User: The target is Polymerase beta nucleotidyltransferase domain-containing protein, possibly just one domain of it.

Target sequence: MINENEKQIIITWAKKFNVRELFVFGSSLEKGSDANDIDLAVRGISPGDFFDFQGKLLRFLSKPVDVINLANKSGFTEAIEKNGVKIYEHTA

Starting nanobody, numbered sequentially like the target: EVQLVESGGGLVQAGGSLRLSCAASGSTISNGVLGWYRQAPGKQRVVVASILPDDDTFYSNSVKGRFTISRDNAKNTVYLQMNSLKPEDTAVYYCWLDTPDNELYWGQGTQVTVSS

The predicted pose of the binder on its target:
């Protein structure tokens, strides 16, 4: 389960890189367990910015971070969109 | 060479206030993401506050309503106003700057000690 401080860090960098949508999925959603890593999925970020976004998260978070770019459709990315929790969305 | 120098730390009684400053040289803070984190002995570091180029701000729940981050681009300085200080706020406070080119810099830290 990600805590509120981790969430604030993630949202800060999502806004800096103009990420359109960001989801938490996998074991990071389990209440009462200490997940070994943070699982995120993002939409609306360029490939170059995606690498830098991952880099900032790794520098500021205390756990390993896996970030999936939702630009490529698959059964896996569709499952993330269906079962993940959106914690950030860019709105005008 | 980019350098960040924190100042304004010290010893203060619970309920008191301090204002931290972080002066940047070698790079402008304009259009950067700036913030503060703190680390107490034996604890993990915690990001306390951040400010984006559009002046949108984020705070940890432990400081929200008590701390205010701000910046003065003309003085190339970021501030952390700390009010209603508690012994739990005792830590070394570090500023950081992330440039538009994604280069990340940190300061050397300033000690804040809050006595009960």

Advisor: All structures and effects described here come from prediction, with no binding measurements behind them.

User: What do Y59A and T99D do together?

Advisor: Predicted binding is sharply reduced. In the starting template, the binder's Tyr59 in CDR2 only grazes target Gln8, while its Thr99 in CDR3 hydrogen-bonds through the backbone to target Lys16. The mutant has no reliable docking position, and these modest contacts don't explain why.

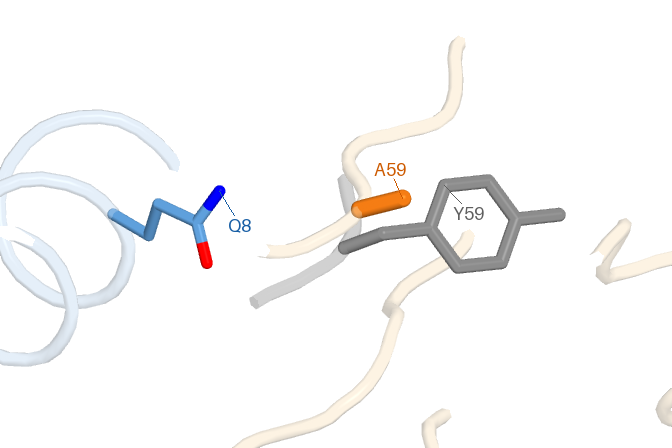
Y59A near target Gln8, with the old side chain gray, the new one orange and target residues blue. Only one of the repeated predictions is pictured each time, with dashes for its possible hydrogen bonds; a bond that most other predictions lack is treated as absent in the text.

User: How about D54Q with N102T?

Advisor: This mutant is predicted to bind far worse, and cannot be placed with confidence. Gln removes the charge that pairs binder Asp54 with target Lys15. Thr shortens binder Asn102, which hydrogen-bonds to the target's Lys16, Asp52 and, through backbone, Lys56, and rests against Phe17. Either loss could matter.

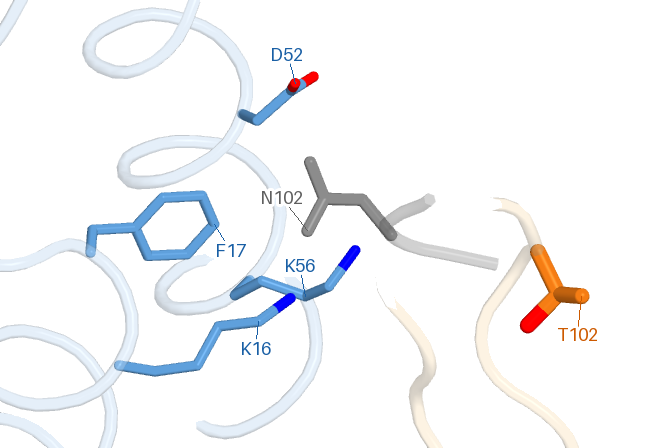
N102T overlaid on the template's pose, with target Lys16, Phe17, Asp52 and Lys56.

User: And V33L plus L52D?

Advisor: The pair is expected to enhance affinity and becomes the template. In CDR1, Val33 lies against target Trp13 and Lys16, and the longer Leu also reaches Thr12. In CDR2, Leu52 lies against target Lys15 and Lys16, whereas Asp forms a salt bridge with Lys15. Better reach and complementary charge could each contribute.

Other contacts shift too. Binder Val47, Phe58 and Asn61 gain target Phe60, Ile9 and Asn5, respectively. Binder Ser50 loses its hydrogen bond to Thr12, Phe58 leaves Ile11, and Asp56 keeps only its salt bridge with Lys15.

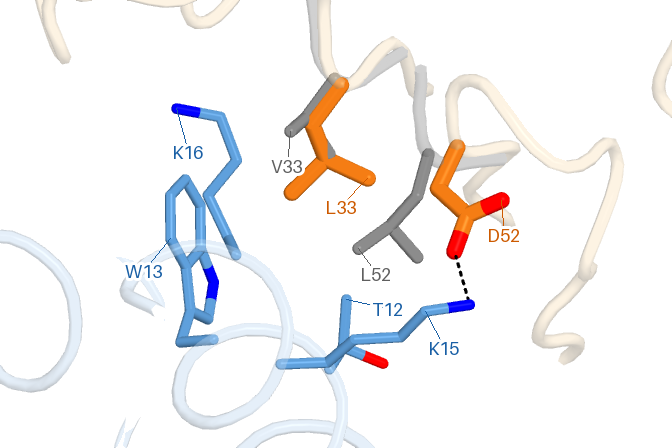
V33L and L52D with target Thr12, Trp13, Lys15 and Lys16.

User: What happens with P100L and L104V?

Advisor: They are strongly disfavored by the calculation, which finds no convincing pose. Binder Pro100 hardly meets target Lys16, but its ring may restrain CDR3. Binder Leu104 sits against target Lys56 and Phe60, which the shorter Val may struggle to reach.

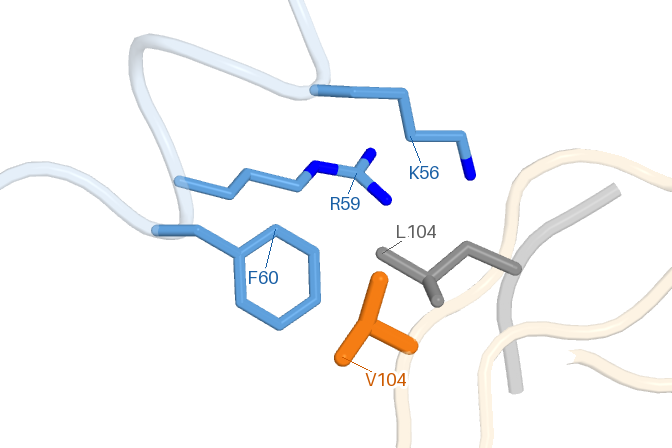
L104V beside target Lys56, Arg59 and Phe60.

User: What about G32A and L33I in CDR1?

Advisor: That combination is computed to be very unfavorable. Binder position 32 has no lasting target contact as Gly or Ala. Ile33 keeps target Trp13 and Lys16 but loses Thr12, and binder Asp98 stops nestling against Lys16. Branching close to the backbone may fit less well here, although the Ala could also be responsible.

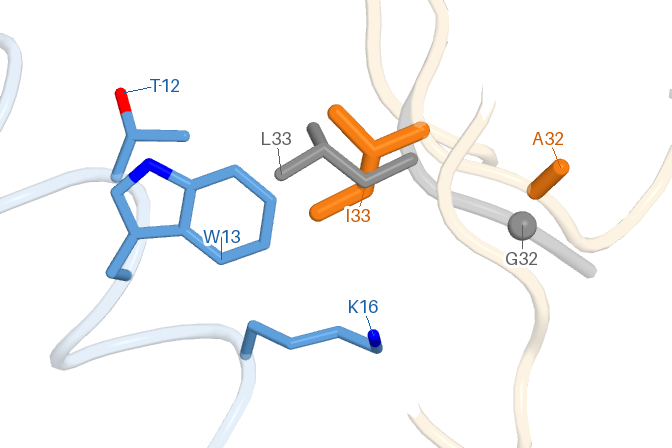
L33I and G32A with target Thr12, Trp13 and Lys16.

User: How does T99S with N102D fare?

Advisor: It is expected to reduce affinity greatly, and its placement is uncertain. Ser could in principle keep binder Thr99's backbone bond to target Lys16. Asp102 keeps the shape of Asn but trades a hydrogen-bond-donating amide for a negative charge, which may be unwelcome near the target's Asp49 and Asp52.

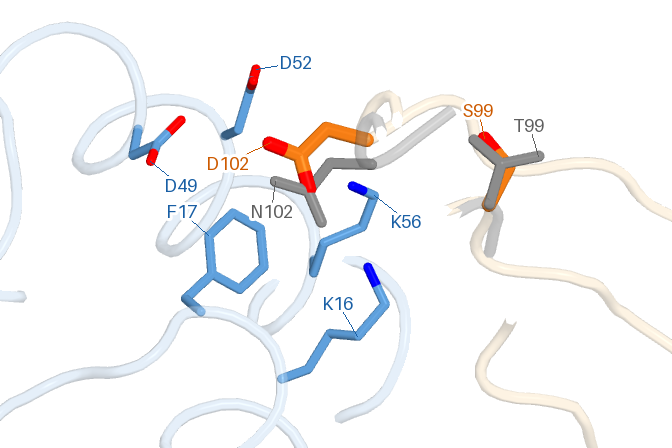
N102D and T99S overlaid on the template's pose, with target Lys16, Phe17, Asp49, Asp52 and Lys56.

User: What if the swaps are F58L and D98G?

Advisor: Predicted binding is much reduced, with no dependable pose. Binder Phe58 in CDR2 covers target Asn5, Gln8 and Ile9, and Leu offers less surface. Binder Asp98 in CDR3 lies against target Trp13 and forms salt bridges with Lys16 and Lys56, none of which Gly has a side chain to reproduce.

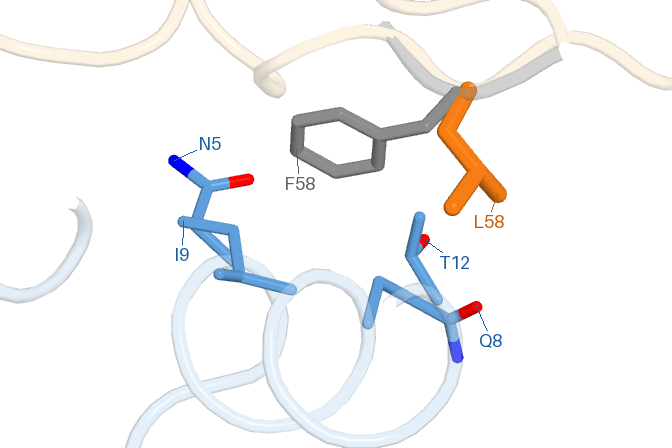
F58L overlaid on the template's pose, with target Asn5, Gln8, Ile9 and Thr12.

User: And N102D paired with D56G?

Advisor: The calculation heavily disfavors this mutant and leaves its position unresolved. Gly removes binder Asp56's salt bridge to target Lys15, while Asp102 again alters the amide beside target Lys16 and Phe17. Sharing N102D with an earlier mutant makes that swap a suspect, but neither isolates it.

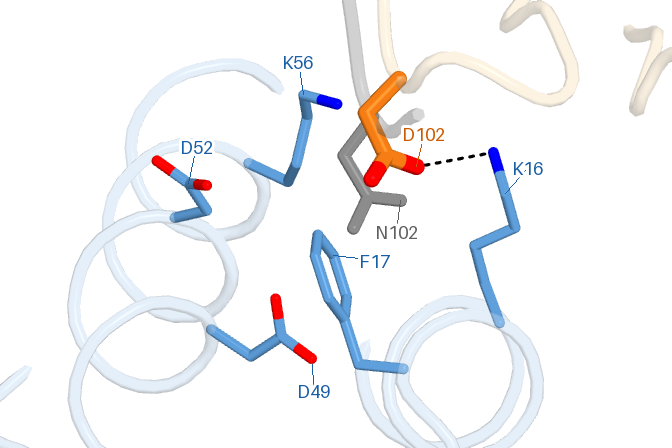
N102D with target Lys16, Phe17, Asp49, Asp52 and Lys56.

User: What comes of Y59N and D98S?

Advisor: The mutant is predicted to bind much worse and has no trustworthy pose. Binder Tyr59 only brushes target Asn5 in this template, so Asn has little direct contact to lose. Ser98 is polar but cannot replace Asp's charge between target Lys16 and Lys56, which seems the likelier cause.

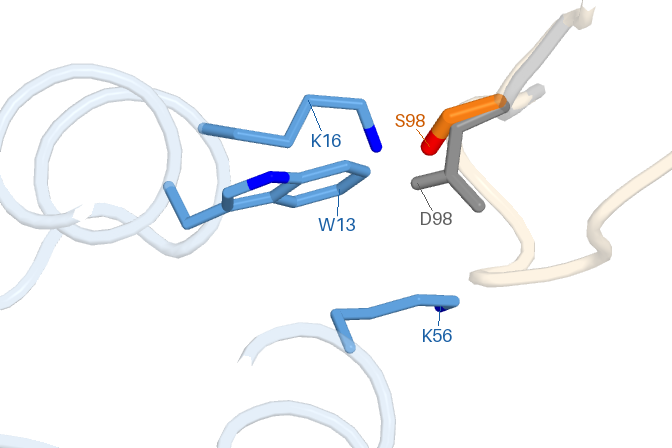
D98S overlaid on the template's pose, with target Trp13, Lys16 and Lys56.

User: How about S50R and D98F?

Advisor: These swaps are computed to be highly unfavorable, and no clear docking emerges. Binder Ser50 in CDR2 skims target Thr12, and Arg adds bulk and positive charge facing a lysine-bearing helix. Phe98 might lie against target Trp13, but cannot form salt bridges with the lysines.

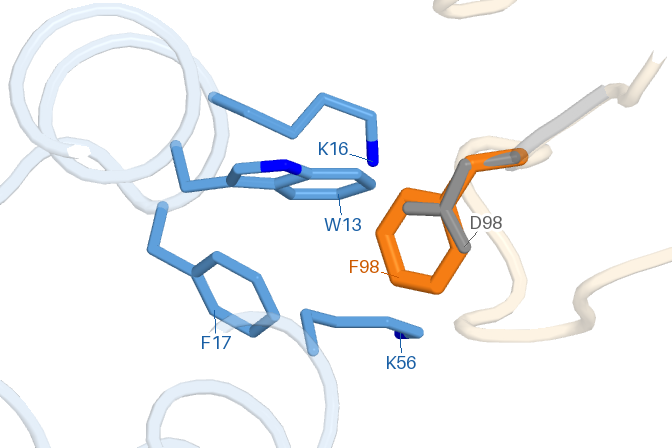
D98F overlaid on the template's pose, with target Trp13, Lys16, Phe17 and Lys56.

User: What do T99L and N102M do?

Advisor: They are expected to reduce affinity substantially, leaving the pose in doubt. Both put hydrophobic side chains where the binder's Thr99 and Asn102 hydrogen-bond to target Lys16. Met could plausibly touch target Phe17, but lacks the amide that this spot may need.

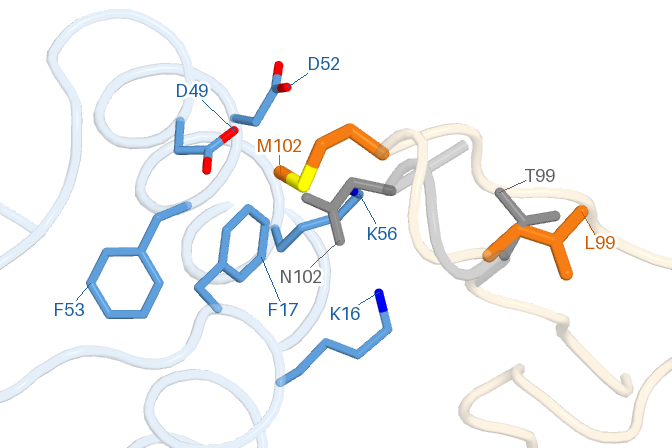
N102M and T99L overlaid on the template's pose, with target residues including Lys16, Phe17 and Lys56.

User: And D98M with T99E?

Advisor: Predicted binding is again greatly reduced, without a settled pose. The swaps move the binder's negative charge one residue along CDR3. Met98 cannot pair with target Lys16 and Lys56, and Glu99 apparently fails to compensate, suggesting that the charge's exact location matters.

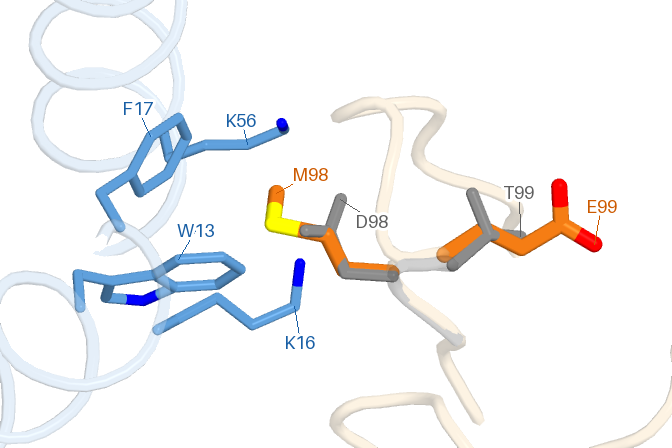
D98M and T99E overlaid on the template's pose, with target Trp13, Lys16, Phe17 and Lys56.

User: What about D56Y and W96K?

Advisor: This pair is strongly disfavored by the calculation and cannot be docked reliably. Tyr removes binder Asp56's charge pairing with target Lys15. Binder Trp96 in CDR3 lies against target Trp13 and Phe60, so Lys replaces a broad ring with a flexible, charged chain that probably suits this aromatic patch poorly.

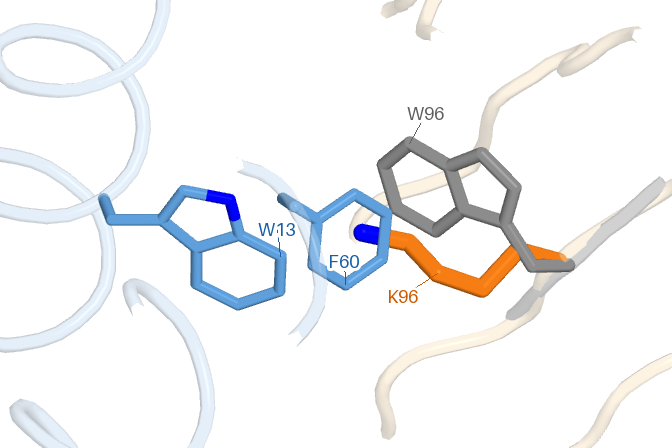
W96K overlaid on the template's pose, with target Trp13 and Phe60.

User: How do I29V and G32S fare?

Advisor: The mutant is predicted to bind better and becomes the template. Neither CDR1 position touches the target consistently before or after, so contacts don't explain the gain. The swaps may influence the loop's shape next to binder Leu33, but neither can be credited alone.

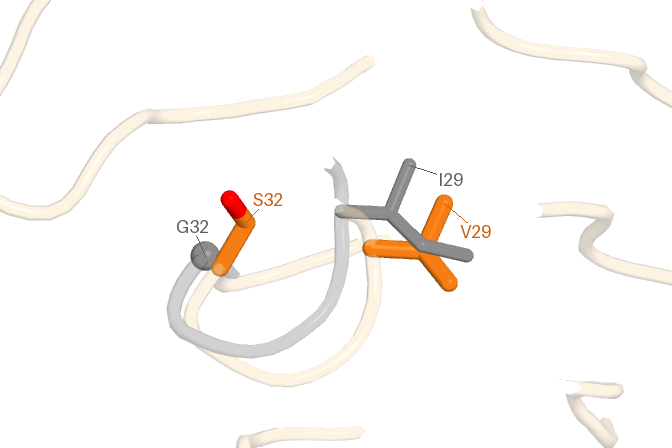
I29V and G32S, with no target residue close enough to be drawn.

User: What happens with F58S and D98N?

Advisor: The result is computed to be very unfavorable, with no credible pose. Ser removes the binder ring that covers target Asn5, Gln8 and Ile9. Asn98 nearly matches Asp in shape but lacks its charge toward target Lys16 and Lys56. Every replacement at 98 neutralizes it, though always alongside another swap.

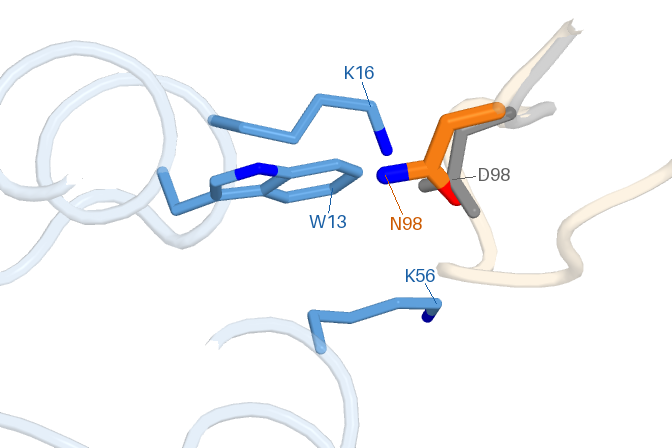
D98N overlaid on the template's pose, with target Trp13, Lys16 and Lys56.

User: And S50D with T99D?

Advisor: Predicted binding is markedly reduced. Binder Asp50 hydrogen-bonds to target Thr12, which Ser only skims, Asp99 keeps the backbone bond to target Lys16, and binder Gln44 gains a hydrogen bond to target Ser62. However, binder Leu33 loses Thr12, Asp54 loses its salt bridge to Lys15, and Phe58 loses Asn5. The new bonds seem not to repay those losses.

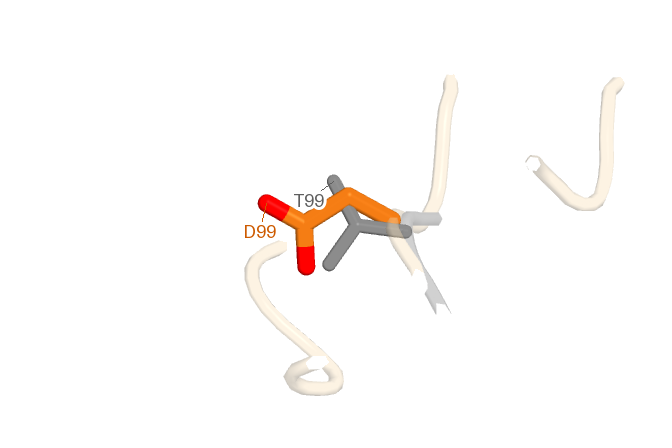
T99D, with no target residue close enough to be drawn.

User: What about D52Y and L104I?

Advisor: This mutant is predicted to bind far worse. Binder Tyr52 gives up Asp's salt bridge to target Lys15, instead lying along Lys15 and Lys16 and hydrogen-bonding to the Thr12 backbone. Binder Ile104 keeps target Lys56 and Phe60 but exchanges Arg59 for Trp13.

Binder Val47, Asp56 and Phe58 gain contacts with target Asn5, Lys15 and Ile11, respectively, while Leu33 loses Thr12, Val47 loses Phe60 and Phe58 loses Asn5. The lost charge pair or the shifted fit could be responsible.

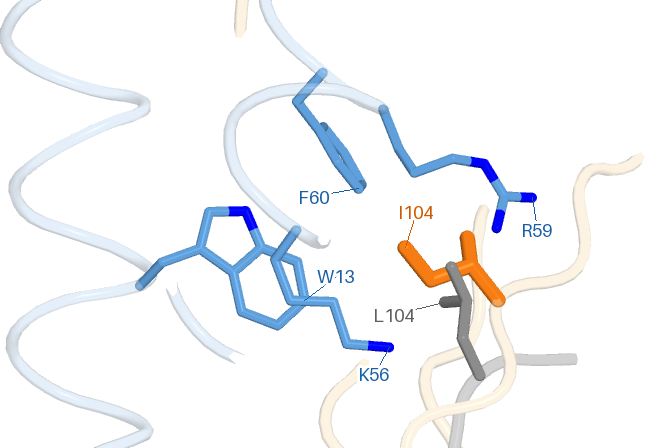
L104I with target Trp13, Lys56, Arg59 and Phe60.

User: Which design is best overall?

Advisor: The template carrying I29V, G32S, V33L and L52D is predicted to bind far better than the start, with a confidently modelled interface.

Its sequence is: EVQLVESGGGLVQAGGSLRLSCAASGSTVSNSLLGWYRQAPGKQRVVVASIDPDDDTFYSNSVKGRFTISRDNAKNTVYLQMNSLKPEDTAVYYCWLDTPDNELYWGQGTQVTVSS

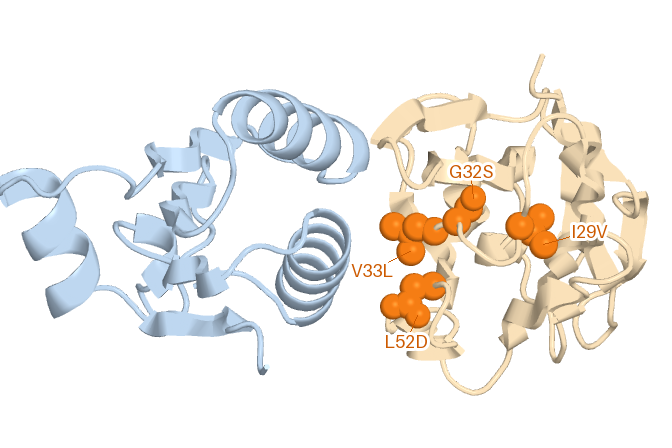
The final complex, with the target pale blue, the binder pale orange and side chains that differ from the start as orange spheres.

User: What does this target want from a binder?

Advisor: The predictions favor well-placed negative charges facing its lysines: binder Asp52, Asp54 and Asp56 at target Lys15, and Asp98 between Lys16 and Lys56. Nearby, they favor keeping the binder's Thr99 and the neutral amide of Asn102, which hydrogen-bond to Lys16.

They also favor well-fitted hydrophobic side chains. Binder Trp96 covers target Trp13 and Phe60, Leu33 reaches Thr12, Trp13 and Lys16, and Phe58 covers Asn5, Gln8 and Ile9. Binder Leu104 and the framework's Val47 and Trp106 gather around target Phe60. Away from the target, Val29 and Ser32 are favored as a pair.

The calculations argue against neutralizing those aspartates, adding acids at binder positions 50, 99 or 102, shrinking Phe58, putting a charge in place of Trp96, or replacing Leu33 or Leu104 with Val or Ile. Because all swaps come in pairs, each single-position preference remains an inference.